Sequence edits to a minibinder against a putative phosphoglycerate mutase from Solirubrobacter

The target, a putative phosphoglycerate mutase from Solirubrobacter or possibly one domain of it, had the sequence: MTLTPPRILLVRHGQSTYNAHGRLQGQTDTPLSDAGRAEAEALRPFLPRCEQVVTSDLQRASETAALLGYPDAHRDPRWREIDLGGWAGRMISEFDDEQQGAWRGGPLHADDGESWAQFVARVGGALDELAAAGGEWLVVCHGGAIRAALTHVTGADPQTVIGPGNTSVTVLRPPFVERYAWTPGL

The starting design, a minibinder of 68 residues, had the sequence: MANKTPNNPLPKKLKPGEKYAFFELEESDPDDPSIVRVVVEIQDAKGRSRVEPLGRYRLEDDKLTKID

Computed backbone of the complex, before any changes:
Amino acid sequence: MTLTPPRILLVRHGQSTYNAHGRLQGQTDTPLSDAGRAEAEALRPFLPRCEQVVTSDLQRASETAALLGYPDAHRDPRWREIDLGGWAGRMISEFDDEQQGAWRGGPLHADDGESWAQFVARVGGALDELAAAGGEWLVVCHGGAIRAALTHVTGADPQTVIGPGNTSVTVLRPPFVERYAWTPGL
Amino acid sequence: MANKTPNNPLPKKLKPGEKYAFFELEESDPDDPSIVRVVVEIQDAKGRSRVEPLGRYRLEDDKLTKID
């Protein structure tokens, strides 16, 4: 029996209410905005039918998955966005470039949040589990989690990418990144 | 522990301040799925983007090796 090589499609959830207002979310369980729901619906026809689907357990990710046709997808908290602790809810503009590294792969983190290394470890563990199972997976998760997955697969500096947009699709075929941050509508 | 140097998944070494906005490896040979065409979109330090077709590469285990 030949194992099927893994291929993992990572979708960033649609716009959340905090995204719409430029606020950090972390693990705050913010809902999709109306625009976010429309984005998810618009993405659906561009995805292949996926039989193996996982989401973050945060509602913006699980609701995006439901709108993509997967209302009963397994929820795995290891796919949550980076824990920003007490920084959650604050305006992104309150933070200087070094502090913003905390959710972009830099060395700082909120005292009560995750370090980048801790974040990569938990996302990487979840990703390795899917890769070991083989086949094609759809994962609906978060911008930071996609950046962490890229870090885990490649060892590349996560600060060398622009964060992926809402409803973007990143395709991993470990150790390769087949596609980063593709969006429909062109 | 030394940082792992990427073997191949980011096909171009960026200048300081540059970041990938998008990239794609497309199959480009119907007889050899290991041959891909690479396109990148790079944003410079001032936020301006450019798209660069980088040509064809071969996927080799954990390496992306330029062909042309």

The site comprised a target loop containing Thr160, Val161 and Ile162 and a strand running from Phe176 to Trp182. The binder's first strand engaged both through backbone hydrogen bonds, from Tyr20 to the loop and from Phe23 and Leu25 to the strand, while binder Glu24 formed a salt bridge with target Arg179. All structures and binding outcomes described here were computed, and none was measured. Each round edited the best design so far, termed the parent sequence.

1. What happened to predicted binding with Leu59Ala was that it went up. In the binder's third strand, leucine had rested against target Phe176. Alanine kept that contact and also met target Leu3, suggesting that a smaller side chain let this strand sit closer to the target's N-terminus. The edit was carried forward.

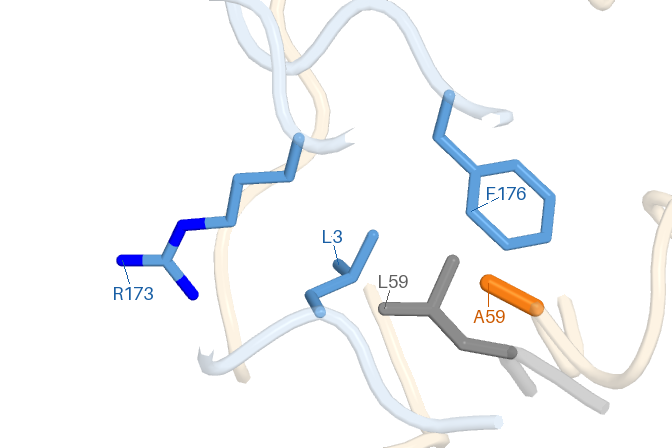
Leu59Ala near target Leu3, Arg173 and Phe176, with the old side chain in gray, the new one in orange and target residues in blue. These views use one predicted model apiece and draw its polar contacts as dashes; some don't hold up in repeat predictions, and the text doesn't count them.

2. With Ala21Ser, affinity for the target was expected to increase. This first-strand alanine had only grazed target Ile162, Tyr180 and Ala181, whereas serine packed against Ile162. Its slightly larger side chain may have filled the space better, although binder Leu10 lost contact with target Ala156. Ser21 joined Ala59 in the parent sequence.

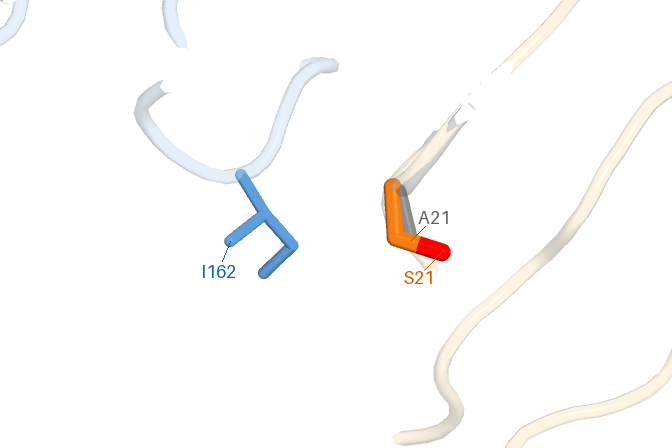
Ala21Ser beside target Ile162.

3. As for Tyr20Ile, modelled binding suffered greatly. Isoleucine preserved the first strand's backbone hydrogen bonds to target Thr160 and Ile162 and its packing on Val161, so the local contacts did not explain the loss. Elsewhere, binder Leu14, Phe23 and Ala59 lost packing on target Thr160, Tyr180 and Phe176, respectively, and binder Lys19 approached the similarly charged target Arg104. The edit was set aside.

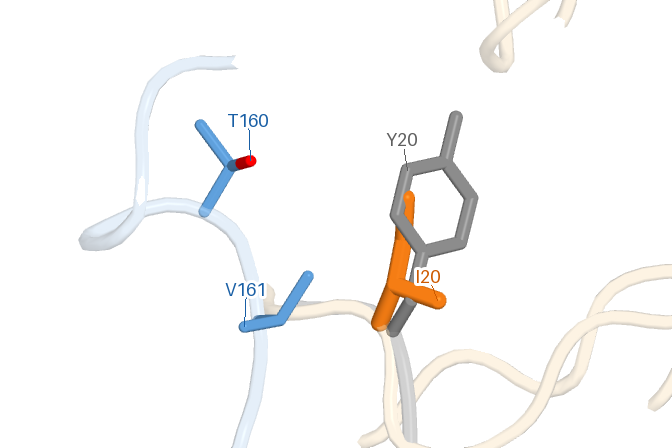
Tyr20Ile with target Thr160 and Val161.

4. The combination of Asn8Ser, Phe22Trp and Ser34Ile seemed to hurt predicted binding severely, and no reliable complex emerged. The binder's loop residues Asn8 and Ser34 had been marginal to the interface, while first-strand Phe22 had lain against target Arg179 and Trp182. A bulkier tryptophan might have crowded that surface, but the edits were not tested separately. None was kept.

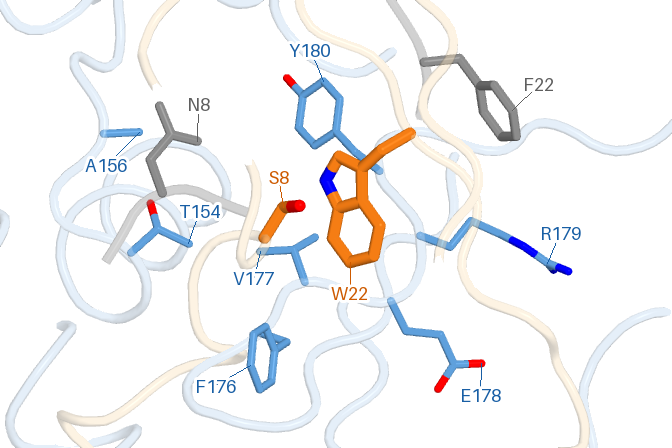
Phe22Trp and Asn8Ser laid onto the parent's pose, near target Thr154, Ala156 and Phe176 through Tyr180.

5. Under Lys19Phe, computed binding went down sharply. Phenylalanine packed on target Thr160, Val161 and Ile162 just as the first-strand lysine had, and the only contact lost was between binder Leu14 and target Thr160. A rigid ring may have suited this loop less well than a flexible chain with a polar tip. Lysine was retained.

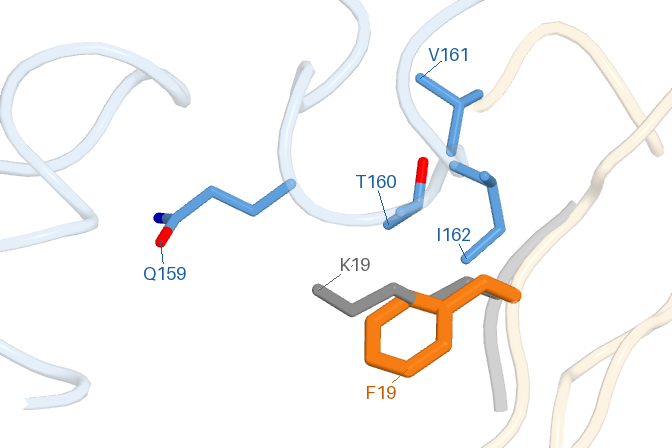
Lys19Phe against target Gln159, Thr160, Val161 and Ile162.

6. In the case of Lys19Thr, affinity was expected to decrease greatly. The binder could no longer be placed with confidence. Short, branched threonine presumably could not replace the methylene groups that lysine had laid along target Thr160, Val161 and Ile162. The parent sequence was unchanged.

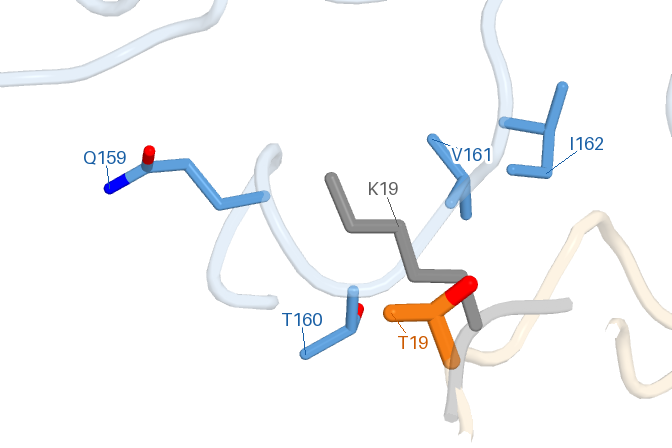
Lys19Thr laid onto the parent's pose, with target Gln159, Thr160, Val161 and Ile162.

7. With Leu64Ala, predicted binding suffered badly. Leucine in the binder's fourth strand had packed on target Phe176, whereas alanine made no consistent contact with the target. Binder Leu14 and Asp62 also came away from target Thr160 and Pro175. Covering the Phe176 ring appeared to require a sizeable nonpolar side chain here, and leucine stayed.

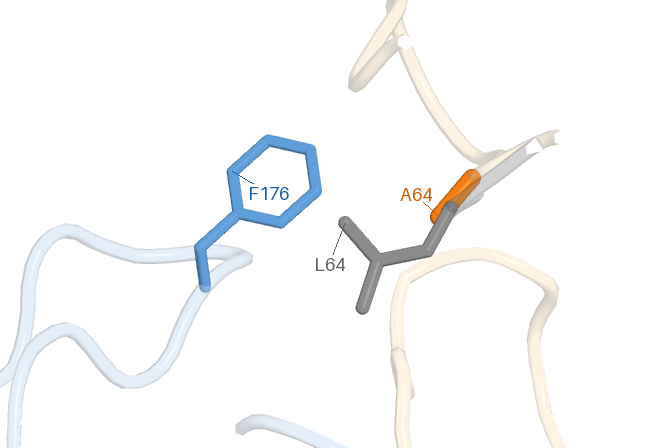
Leu64Ala opposite target Phe176.

8. The joint change of Tyr20Ala, Phe23Tyr and Glu24Asn seemed to do great harm to modelled binding, leaving the binder's position uncertain. All three lay in the first strand. Together they removed a ring from beside target Val161, added a hydroxyl near Val177 and Tyr180, and withdrew the charge that had paired with Arg179. This round could not apportion the damage, and the variant was discarded.

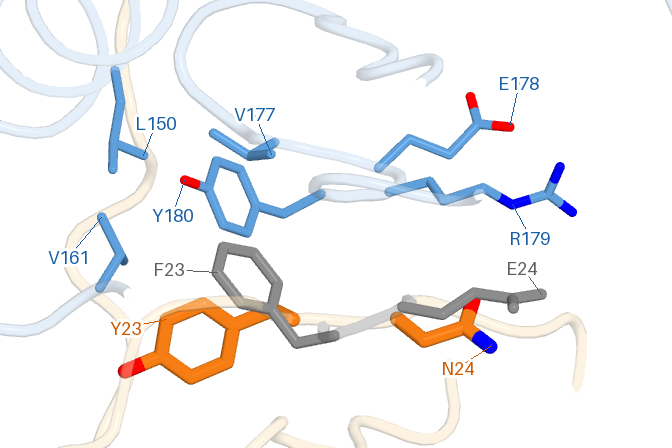
Phe23Tyr and Glu24Asn laid onto the parent's pose, with target Leu150, Val161 and Val177 through Tyr180.

9. What happened to computed binding with Asp62Asn was that it went down. This binder loop residue touched target Pro175 both before and after the edit. The lost negative charge may have mattered, but the contacts offered no explanation. Aspartate was kept.

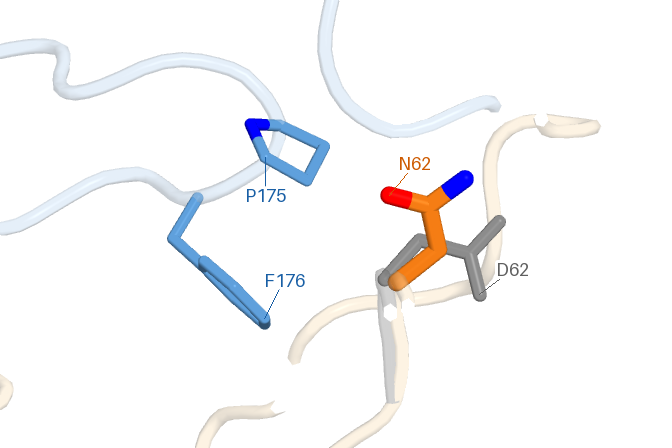
Asp62Asn near target Pro175 and Phe176.

10. Given Tyr20Ala alone, affinity was expected to fall steeply, and no dependable pose was found. Alanine could in principle make the same backbone hydrogen bonds to target Thr160 and Ile162, but it offers little bulk against Val161 and favors strands less than tyrosine does. This rejected edit could by itself have accounted for the loss in round 8.

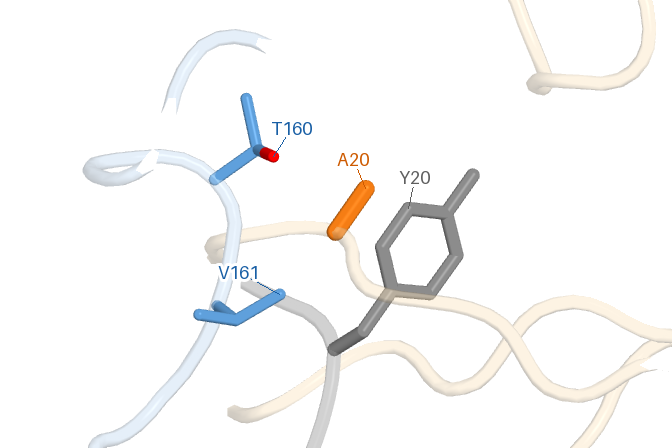
Tyr20Ala laid onto the parent's pose, with target Thr160 and Val161.

11. As for Phe23Arg, predicted binding suffered heavily, with no trustworthy placement of the binder. Phenylalanine had packed on target Val177 and Tyr180 while its backbone bonded to Tyr180. Arginine would have brought a charge into these largely nonpolar surroundings, probably at a high cost in desolvation. It was not adopted.

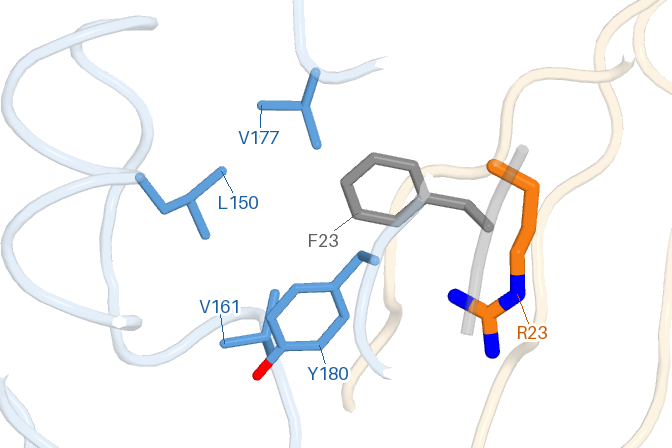
Phe23Arg laid onto the parent's pose, among target Leu150, Val161, Val177 and Tyr180.

12. The combination of Leu10Phe, Lys19Arg and Tyr20Ile seemed to help predicted binding. Loop residue Leu10 had lacked a stable contact, but phenylalanine reached target Leu150, Thr154, Ala156, Val161 and Val177, a mostly hydrophobic patch well suited to a ring. Arg19 and Ile20 kept their predecessors' contacts, although Arg19 lay near the positive charge of target Arg104. The pose shifted, bringing binder Pro6 and Asn8 to target Pro175 and binder Lys12 to Ala156, while binder Leu14, Phe22 and Phe23 lost packing on target Thr160, Arg179 and Tyr180, respectively. No edit could be credited individually, but the unfavorable result for Tyr20Ile alone implied that its effect depended on context or was outweighed. All three entered the parent sequence.

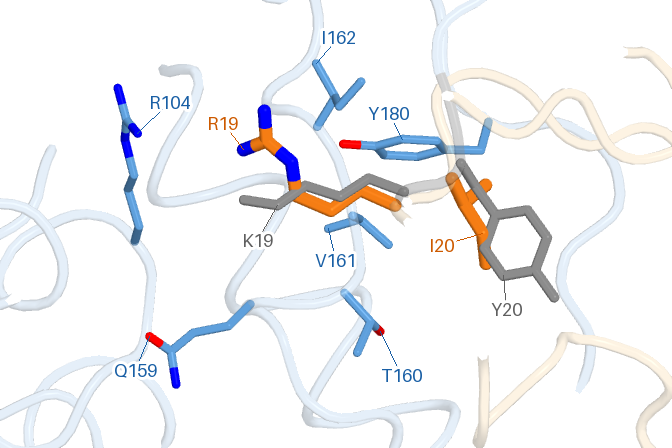
Lys19Arg and Tyr20Ile with target Arg104, Gln159 through Ile162, and Tyr180.

13. Under Phe23Leu, modelled binding went down sharply. Leucine kept the backbone hydrogen bond to target Tyr180 but lost the packing on Val177. Binder Pro6 and Asn8 also released target Pro175, and binder Phe10 left Thr154. Hydrophobicity alone was apparently insufficient without the reach and shape of the ring, so Phe23 remained.

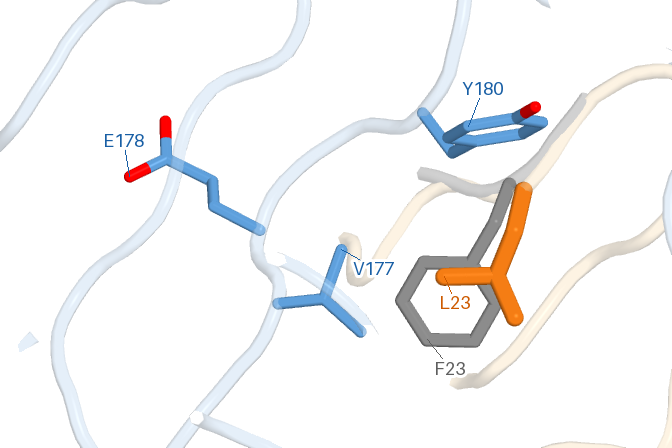
Phe23Leu with target Val177, Glu178 and Tyr180.

14. With Phe23Thr, Ala59Leu and Lys63His together, affinity was expected to decrease greatly. Threonine likewise held the backbone bond to target Tyr180 and lost Val177. The restored Leu59 packed on target Phe176 but gave up the hydrogen bonds to Thr2 and the packing on Leu3 that alanine had by then established. Fourth-strand position 63 remained peripheral. The pose moved, and binder Phe10 lost target Leu150. The result agreed with the single edits at positions 23 and 59, without isolating either, and the set was dropped.

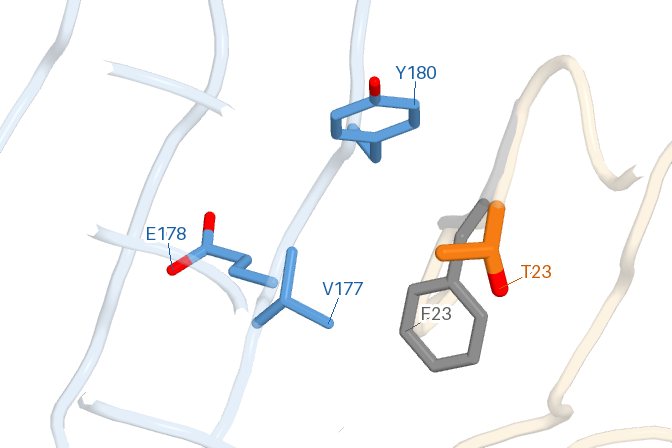
Phe23Thr with target Val177, Glu178 and Tyr180.

15. In the case of Asn8Thr, Glu18Tyr and Glu24Tyr, predicted binding suffered. Thr8 lost the hydrogen bond that asparagine had made from its loop to the backbone of target Pro175, and loop position 18 still only brushed target Thr160. First-strand Tyr24 replaced the salt bridge to target Arg179 with packing. New contacts from binder Lys12 and Leu14 apparently did not compensate, though the responsible edit remained unknown. The parent sequence stood.

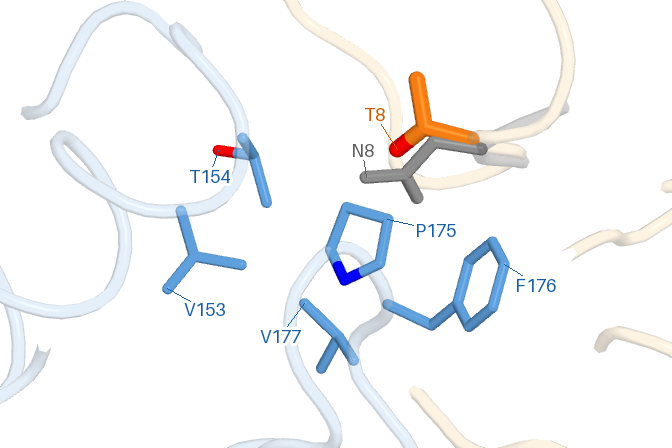
Asn8Thr near target Val153, Thr154, Pro175, Phe176 and Val177.

The best design came from round 12 and carried Leu10Phe, Lys19Arg, Tyr20Ile, Ala21Ser and Leu59Ala. Its interface was modelled with confidence, and it was predicted to bind far better than the starting design. Its sequence was: MANKTPNNPFPKKLKPGERISFFELEESDPDDPSIVRVVVEIQDAKGRSRVEPLGRYRAEDDKLTKID

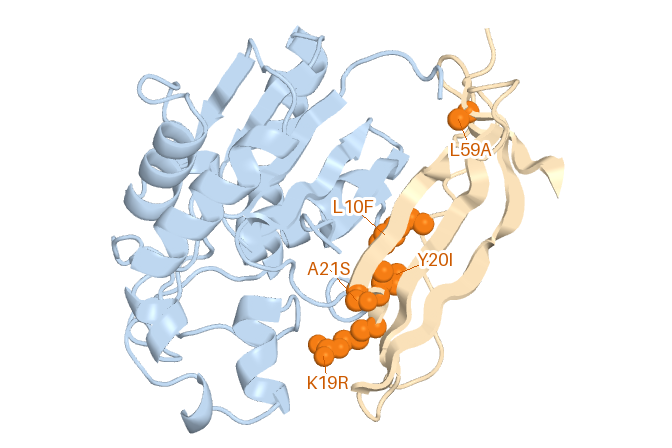
The final complex, with the target in pale blue, the binder in pale orange and side chains differing from the start as orange spheres.

The predictions favored a binder strand whose backbone bonded to target Thr160, Ile162, Glu178 and Tyr180, supported by well-fitted side chains. On the binder, they favored phenylalanine at 23 against target Val177, leucine at 64 against Phe176, serine at 21 beside Ile162, alanine at 59 near the target's N-terminus, and a long, flexible, basic residue at 19. Position 20 appeared to need more bulk than alanine, with isoleucine succeeding only alongside Phe10 and Arg19. Phe10 in the hydrophobic patch, Asn8 bonded to target Pro175, and Glu24 paired with target Arg179 were also features of the best design, though none was tested alone. The predictions argued against shrinking or charging position 23, placing alanine at 20 or 64, placing phenylalanine or threonine at 19, and replacing Asp62 with asparagine.